A nanobody against a T9SS type A sorting domain

The target is a T9SS type A sorting domain-containing protein from an Aerophobetes bacterium, possibly a single domain of it: MRADLKVGLPAVAPALESLIVYPNPFKAAAGHSYITFEALTKEVTIRIFTLSGELVRKVELPFQYSWNWDLKNEQGEDVARGIYLYLVTNEAGEMRRGKIAVL

The starting binder is a nanobody (VHH) of 113 residues: EVQLVESGGGVVQPGGSLRLSCVASRILFRLSPMAWYRQTPGNQRDWLATIFDDGETYYADSVKGRFTVSRDNAKNTVYLQMNSLRPEDTALYYCRDLLDDYWGQGTLVTVSS

Backbone model:
Amino acid sequence: MRADLKVGLPAVAPALESLIVYPNPFKAAAGHSYITFEALTKEVTIRIFTLSGELVRKVELPFQYSWNWDLKNEQGEDVARGIYLYLVTNEAGEMRRGKIAVL
Amino acid sequence: EVQLVESGGGVVQPGGSLRLSCVASRILFRLSPMAWYRQTPGNQRDWLATIFDDGETYYADSVKGRFTVSRDNAKNTVYLQMNSLRPEDTALYYCRDLLDDYWGQGTLVTVSS
């Protein structure tokens, strides 16, 4: 029995190379509610920025396969339409980055 | 500990060109998006350009077509090539490491008519 691994939680990905971020573009008018970061490893940090480098959202996820961004900034406010940048890093030294369009 | 040092500022005539450099000390530079900003006295810093680790770039409308950002990851250096300079481009120019939010000390560009 493996009680020390939080029985019932899904396994995390072994590496960030499988990271998928969707939907992209995000379209509230199409009924989208979240942008999902899926296939996370353990000990992930996700940072979301505007193109001008303003930090929009930062989360630290110690053991979680996926995370849903509700399109809110650190103050709980909805983000504006535009292009956003994400950086996903982990304690193993991996990084993935990309762009998200919010319509 | 990361330090960013900008250089290449100076005095140039309108219509001229200038190339700024920003050298990062160490570690994770080749992974971090880097950005250029400028500031005039009494105003907020204005974003100019961002360049990603893979060379993808984005520009503010005010400088698109005139300024080009590039990077040399082997030298931990990011550049800003500024062409067709105008007096309103006179400012203190800064580079910034977006991953860890480090700023340089700035280099002054003066475009005098």
């Amino acid at each position: 029995m493996r009680a020390d691994l939080k029985v019932g939680l899904p396994a995390v990905a072994p590496a960030l190379e499988s990271l998928i971020v969707y939907p992209n573009p995000f379209k509230a008018a199409a009924g989208h509610s979240y942008i999902t970061f899926e296939a996370l490893t353990k000990e992930v940090t996700i940072r979301i920025f505007t193109l001008s480098g303003e930090l929009v959202r930062k989360v630290e996820l110690p053991f979680q396969y996926s995370w849903n961004w509700d399109l809110k900034n650190e103050q709980g406010e909805d983000v504006a339409r535009g292009i956003y940048l994400y950086l996903v890093t982990n304690e193993a030294g991996e990084m993935r980055r990309g762009k998200i369009a919010v319509l | 500990e990361v330090q960013l040092v900008e250089s290449g500022g100076g005095v140039v005539q309108p219509g001229g060109s200038l190339r700024l450099s920003c050298v990062a000390s160490r570690i994770l530079f080749r992974l971090s998006p880097m950005a250029w900003y400028r500031q005039t006295p009494g105003n907020q810093r204005d974003w100019l350009a961002t360049i990603f680790d893979d060379g993808e770039t984005y520009y503010a409308d005010s400088v698109k077509g005139r300024f080009t950002v590039s990077r040399d990851n082997a030298k931990n250096t990011v550049y800003l090539q500024m062409n067709s300079l105008r007096p309103e481009d006179t400012a203190l120019y800064y580079c910034r490491d977006l991953l860890d939010d480090y700023w340089g000390q700035g280099t002054l560009v003066t475009v005098s008519s």

Residues are numbered sequentially along each chain, without an antibody numbering scheme. The site on the target is built from the strand residues R47, F49, T50, I83, L85, L87, M95, R97 and K99, together with the loop formed by L51, S52 and G53. It thus combines a largely hydrophobic surface, several positive charges and a stretch of accessible backbone.

In the starting model, the binder's CDR1 touches target M95 and L87, its CDR2 reaches L51, L85, R97 and K99, and its CDR3 meets R47, G53 and L87. The binder's framework residues Y37 and W47 lie against the target loop.

All structures and outcomes here are computed, and none has been measured. Each design makes one change to the parent sequence, meaning the best sequence so far, and is compared with it.

1. The S32R change seems, in the prediction, to hurt binding. Binder S32 lies in CDR1 and has no steady contact with the target, although its neighbors L31 and P33 rest on target M95 and L87. With arginine in its place, the complex can no longer be modelled with confidence, so no contacts explain the loss. A long, positive side chain may crowd the loop or be unwelcome on a target face that already carries positive charge.

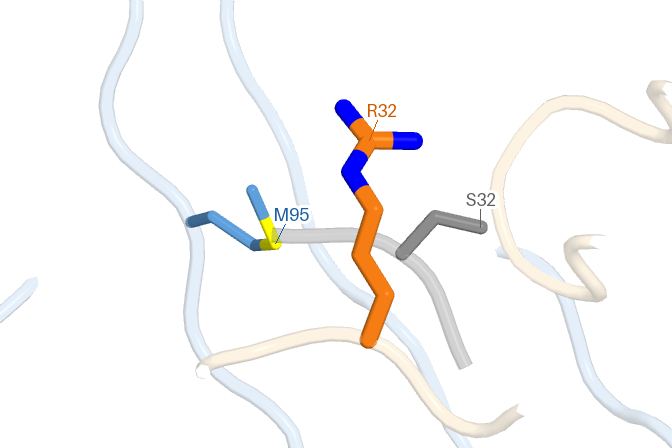
The S32R change near target M95, with the old side chain in gray, the new one in orange and target residues in blue. Throughout, dashed lines are the polar contacts of just the one model drawn; a bond that most other predictions lack is treated as absent in the text.

2. For E56K, the prediction is weaker affinity for the target. In the parent sequence, E56 of CDR2 lies against target K99 and forms a salt bridge with it. Lysine reverses the charge, and the model finds no reliable binding arrangement. The likely cause is the loss of an attractive pair, perhaps compounded by repulsion between the two lysines.

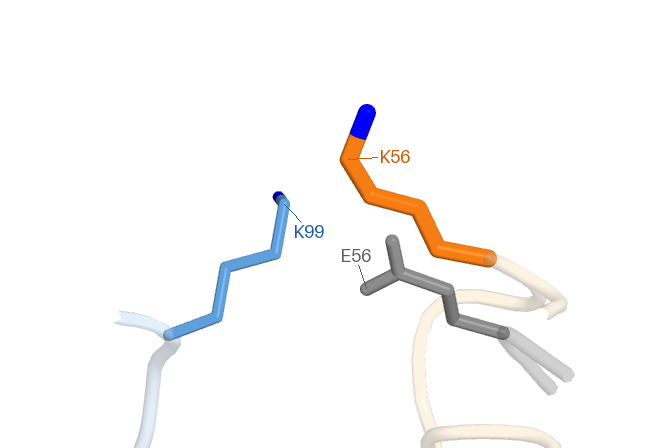
The E56K change beside target K99.

3. The next design carries D54Y and is expected to bind about as tightly as the parent sequence. Binder D54, also in CDR2, both touches target R97 and pairs with its charge. Tyrosine keeps the contact but gives up the salt bridge, and elsewhere binder L99 loses touch with target L87. Either the ring makes up for these losses or they matter little. With no gain, the change is not kept.

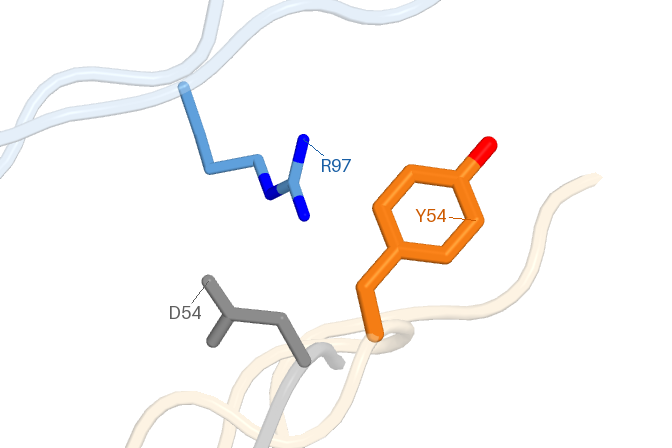
The D54Y change beside target R97.

4. The E56Y change appears to harm modelled binding. Tyrosine removes the carboxylate that pairs with target K99, and again no dependable model of the complex results. Because this replacement is neutral, repulsion cannot account for both results at position 56. The simpler inference is that the glutamate's salt bridge is valuable in itself.

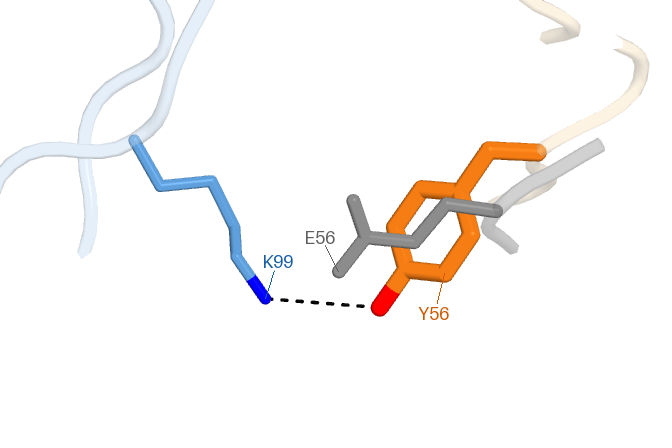
The E56Y change beside target K99.

5. With Y58N, predicted affinity falls. The tyrosine, in CDR2, rests against target L51 and K99 and makes a hydrogen bond to the lysine. Asparagine can also form hydrogen bonds, but it is shorter and has no ring to cover a leucine or the hydrocarbon stem of a lysine. Its placement is too uncertain to show contacts, so the loss of this surface is only a probable explanation. The starting design remains the parent sequence.

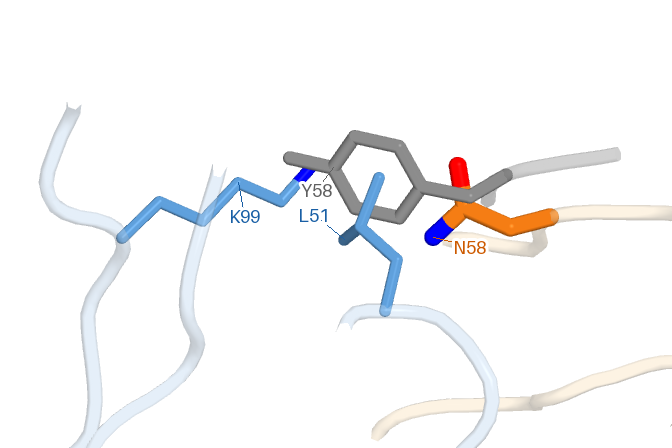
The Y58N change near target L51 and K99.

6. The change under test is L99P, and the resulting binder is predicted to hold the target about as well as the parent sequence. Binder L99 in CDR3 touches target R47 and L87, whereas proline reaches only L87. The contact with R47 therefore seems to add little, and the loop appears to accept proline's restricted backbone. Leucine is retained.

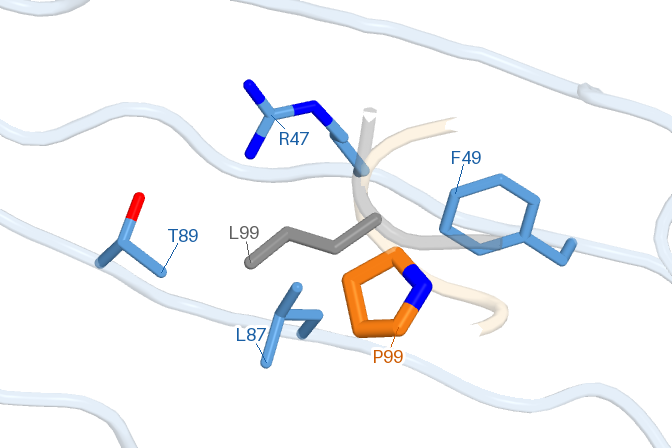
The L99P change among target R47, F49, L87 and T89.

7. The L98F change seems to help, according to the computation. Leucine at this CDR3 position touches only target G53. Phenylalanine keeps that contact and extends it to F49, L51, S52 and L85, so that one side chain spans both the loop and the adjoining strands. Its broad, flat ring probably covers hydrophobic surface that leucine leaves open. This design becomes the parent sequence.

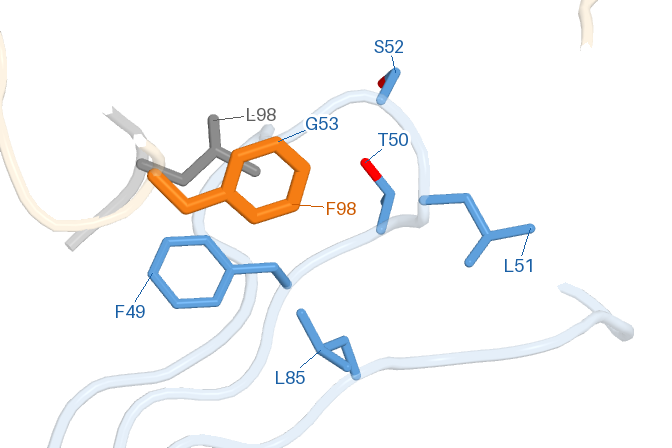
The L98F change among target F49, T50, L51, S52, G53 and L85.

8. For Y58S, the computed affinity is lower. In the model of the new parent sequence, binder Y58 lies against target L51, while serine makes no lasting contact at all. Framework Y37 gains a contact with target S52, but this does not offset the loss. As with asparagine, a small polar residue seems unable to stand in for the ring.

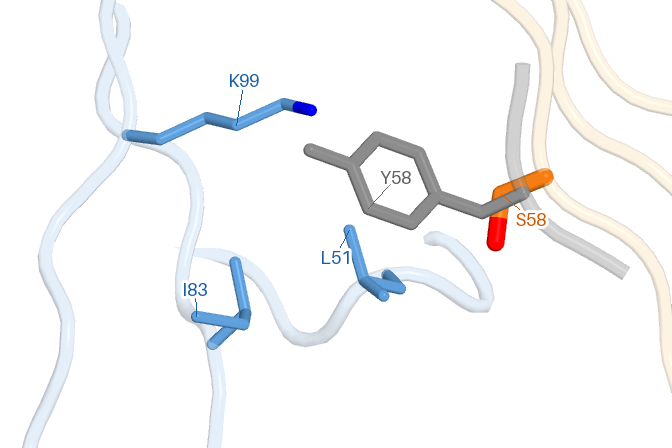
The Y58S change near target L51, I83 and K99.

9. The design bearing D54S is predicted to be as tight a binder as the parent sequence. Aspartate forms a salt bridge with target R97, whereas serine only grazes the arginine. Both a large and a small neutral residue have now replaced D54 with little effect, which suggests that this bridge is dispensable, perhaps because the neighboring binder D53 can also pair with R97. Charge pairs that look alike in a model, such as those of D54 and E56, need not be worth the same. D54 stays.

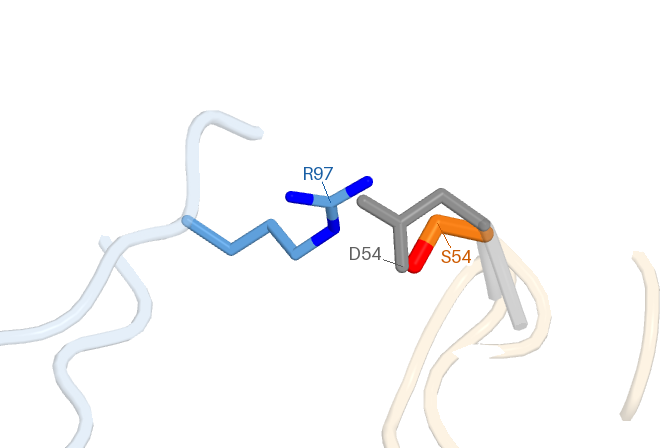
The D54S change beside target R97.

10. The F52L change appears to improve predicted binding. In the parent sequence, this CDR2 phenylalanine sits against target L85 and K99, and leucine touches the same residues. The only new contact is elsewhere, where binder D53 settles against target R97. The contacts do not clearly explain the gain, though a smaller, branched side chain may let CDR2 seat more comfortably. F52L is carried forward with L98F.

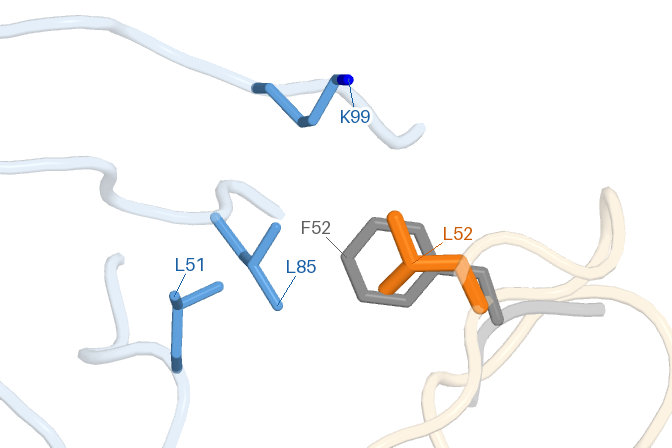
The F52L change near target L51, L85 and K99.

11. With Y58W, modelled affinity rises. Tyrosine touches target L51 in the parent sequence, while tryptophan covers both L51 and K99. Nearby, binder D54 regains its salt bridge to target R97, and D53 no longer lies so closely against that arginine. The larger ring plausibly bridges the leucine and the lysine's hydrocarbon stem, a reading that also fits the losses with asparagine and serine. The parent sequence now carries F52L+Y58W+L98F.

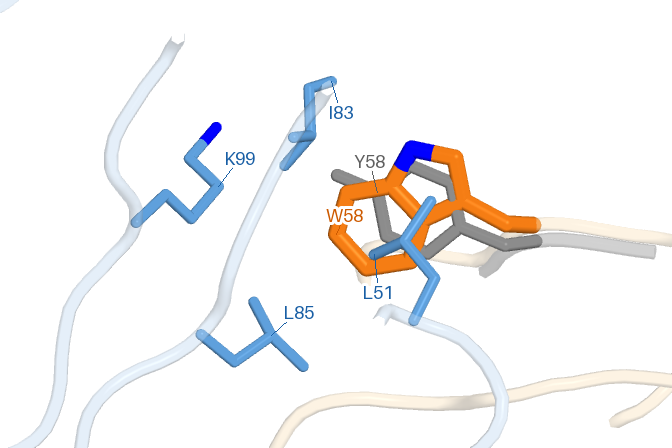
The Y58W change among target L51, I83, L85 and K99.

12. Here the change is F98N, and the binder is expected to be far looser than the parent sequence. In that parent, F98 lies against target F49, S52, G53 and L85. With asparagine, the prediction does not settle on a credible complex. A short polar amide is presumably a poor cover for this mostly nonpolar patch, and it would give up its contacts with water for little return.

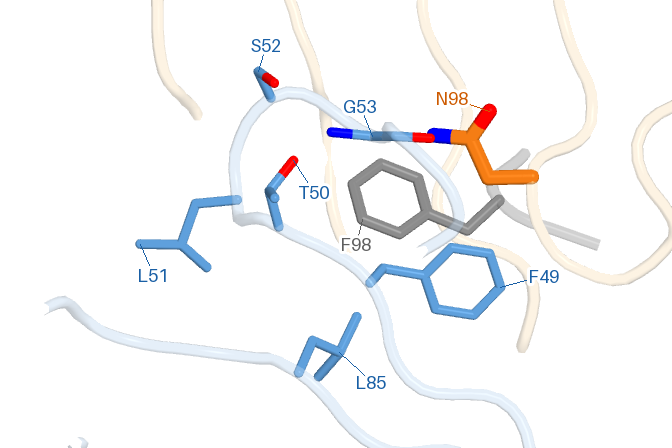
The F98N change among target F49, T50, L51, S52, G53 and L85.

13. The F98K change seems to hurt predicted binding severely. Lysine is long enough to reach toward the surface that the ring covers, but it is narrow and flexible, and it would bring a charge close to target F49 and L85. No trustworthy arrangement emerges from which to read contacts. Length alone apparently does not replace the phenylalanine.

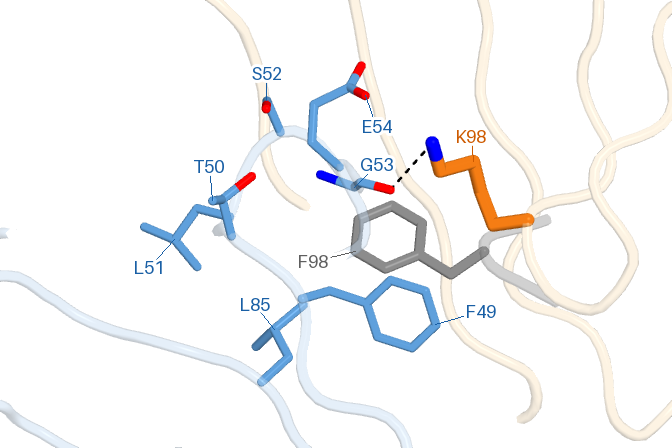
The F98K change among target F49, T50, L51, S52, G53, E54 and L85.

14. For F98V, predicted affinity is far weaker. Valine keeps the position hydrophobic, yet the binder's placement again becomes uncertain. Being short and branched close to the backbone, valine probably cannot span the surface from target G53 to F49 and L85. Taken with leucine, asparagine and lysine, it suggests that position 98 needs size and a flat shape as well as nonpolar character. F98 is retained.

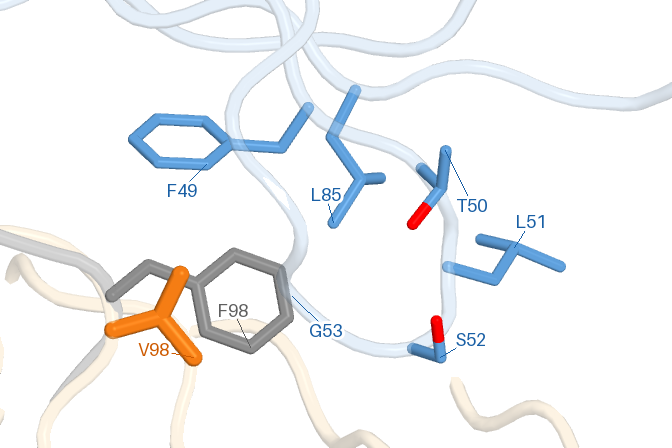
The F98V change among target F49, T50, L51, S52, G53 and L85.

15. The design with W58R is computed to bind far more loosely than the parent sequence. The tryptophan's contacts with target L51 and K99 give way to a model too uncertain to interpret. Arginine is large, but it would put a positive charge next to K99 and offer L51 less nonpolar surface. Across the residues tried at position 58, the aromatic ones fare best, so bulk alone appears insufficient.

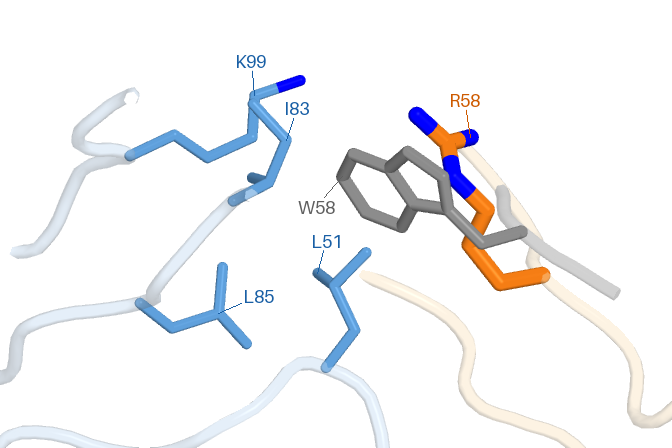
The W58R change among target L51, I83, L85 and K99.

16. The P33S change appears to do great harm to modelled binding. Binder P33 in CDR1 rests on target L85 and L87, while serine keeps no consistent contact with the target. Binder D53 moves against target R97 without making up the difference. Proline probably supplies a compact nonpolar surface for the leucines and may also stiffen CDR1, although this one change cannot separate those roles. The parent sequence is unchanged.

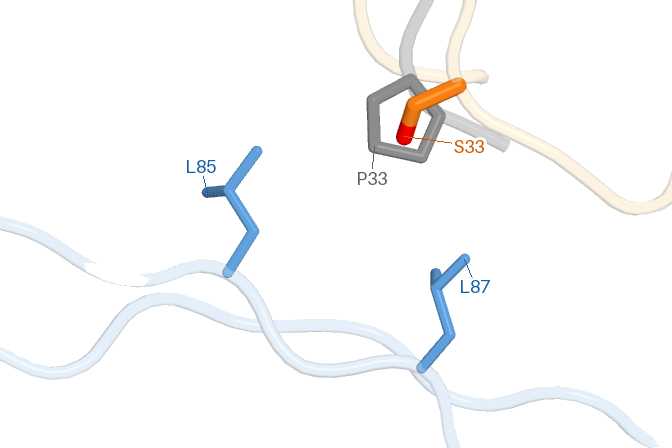
The P33S change beside target L85 and L87.

The best design overall is design 11, which carries F52L+Y58W+L98F. It is predicted to bind far better than the starting nanobody, and its interface is modelled with confidence.

Its sequence is: EVQLVESGGGVVQPGGSLRLSCVASRILFRLSPMAWYRQTPGNQRDWLATILDDGETWYADSVKGRFTVSRDNAKNTVYLQMNSLRPEDTALYYCRDFLDDYWGQGTLVTVSS

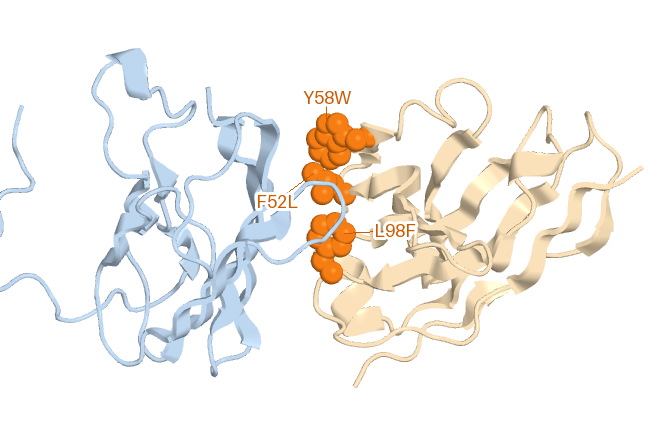
The whole final complex, with the target in pale blue, the binder in pale orange and the side chains that differ from the start as orange spheres.

What the predictions favor against this target is close, nonpolar coverage of the surface around its F49, L51, L85 and L87, supported by a negative charge at its K99. On the binder, this means phenylalanine at 98, tryptophan at 58, proline at 33 and glutamate at 56, with leucine preferred to phenylalanine at 52. Positions 54 and 99 tolerate the replacements tried. The hydrogen bonds from binder Y37, T50 and R96 to the backbone of the target loop appear in both the starting and final models, as do the contacts of L31, W47 and D53, but their importance is untested.

The predictions argue against small, polar or positively charged residues at binder positions 58 and 98, against giving up the acid at 56, and against serine at 33 or arginine at 32. They reward a larger ring at 58 and 98, where it reaches more of the target, but at 52 a smaller side chain touching the same residues does better.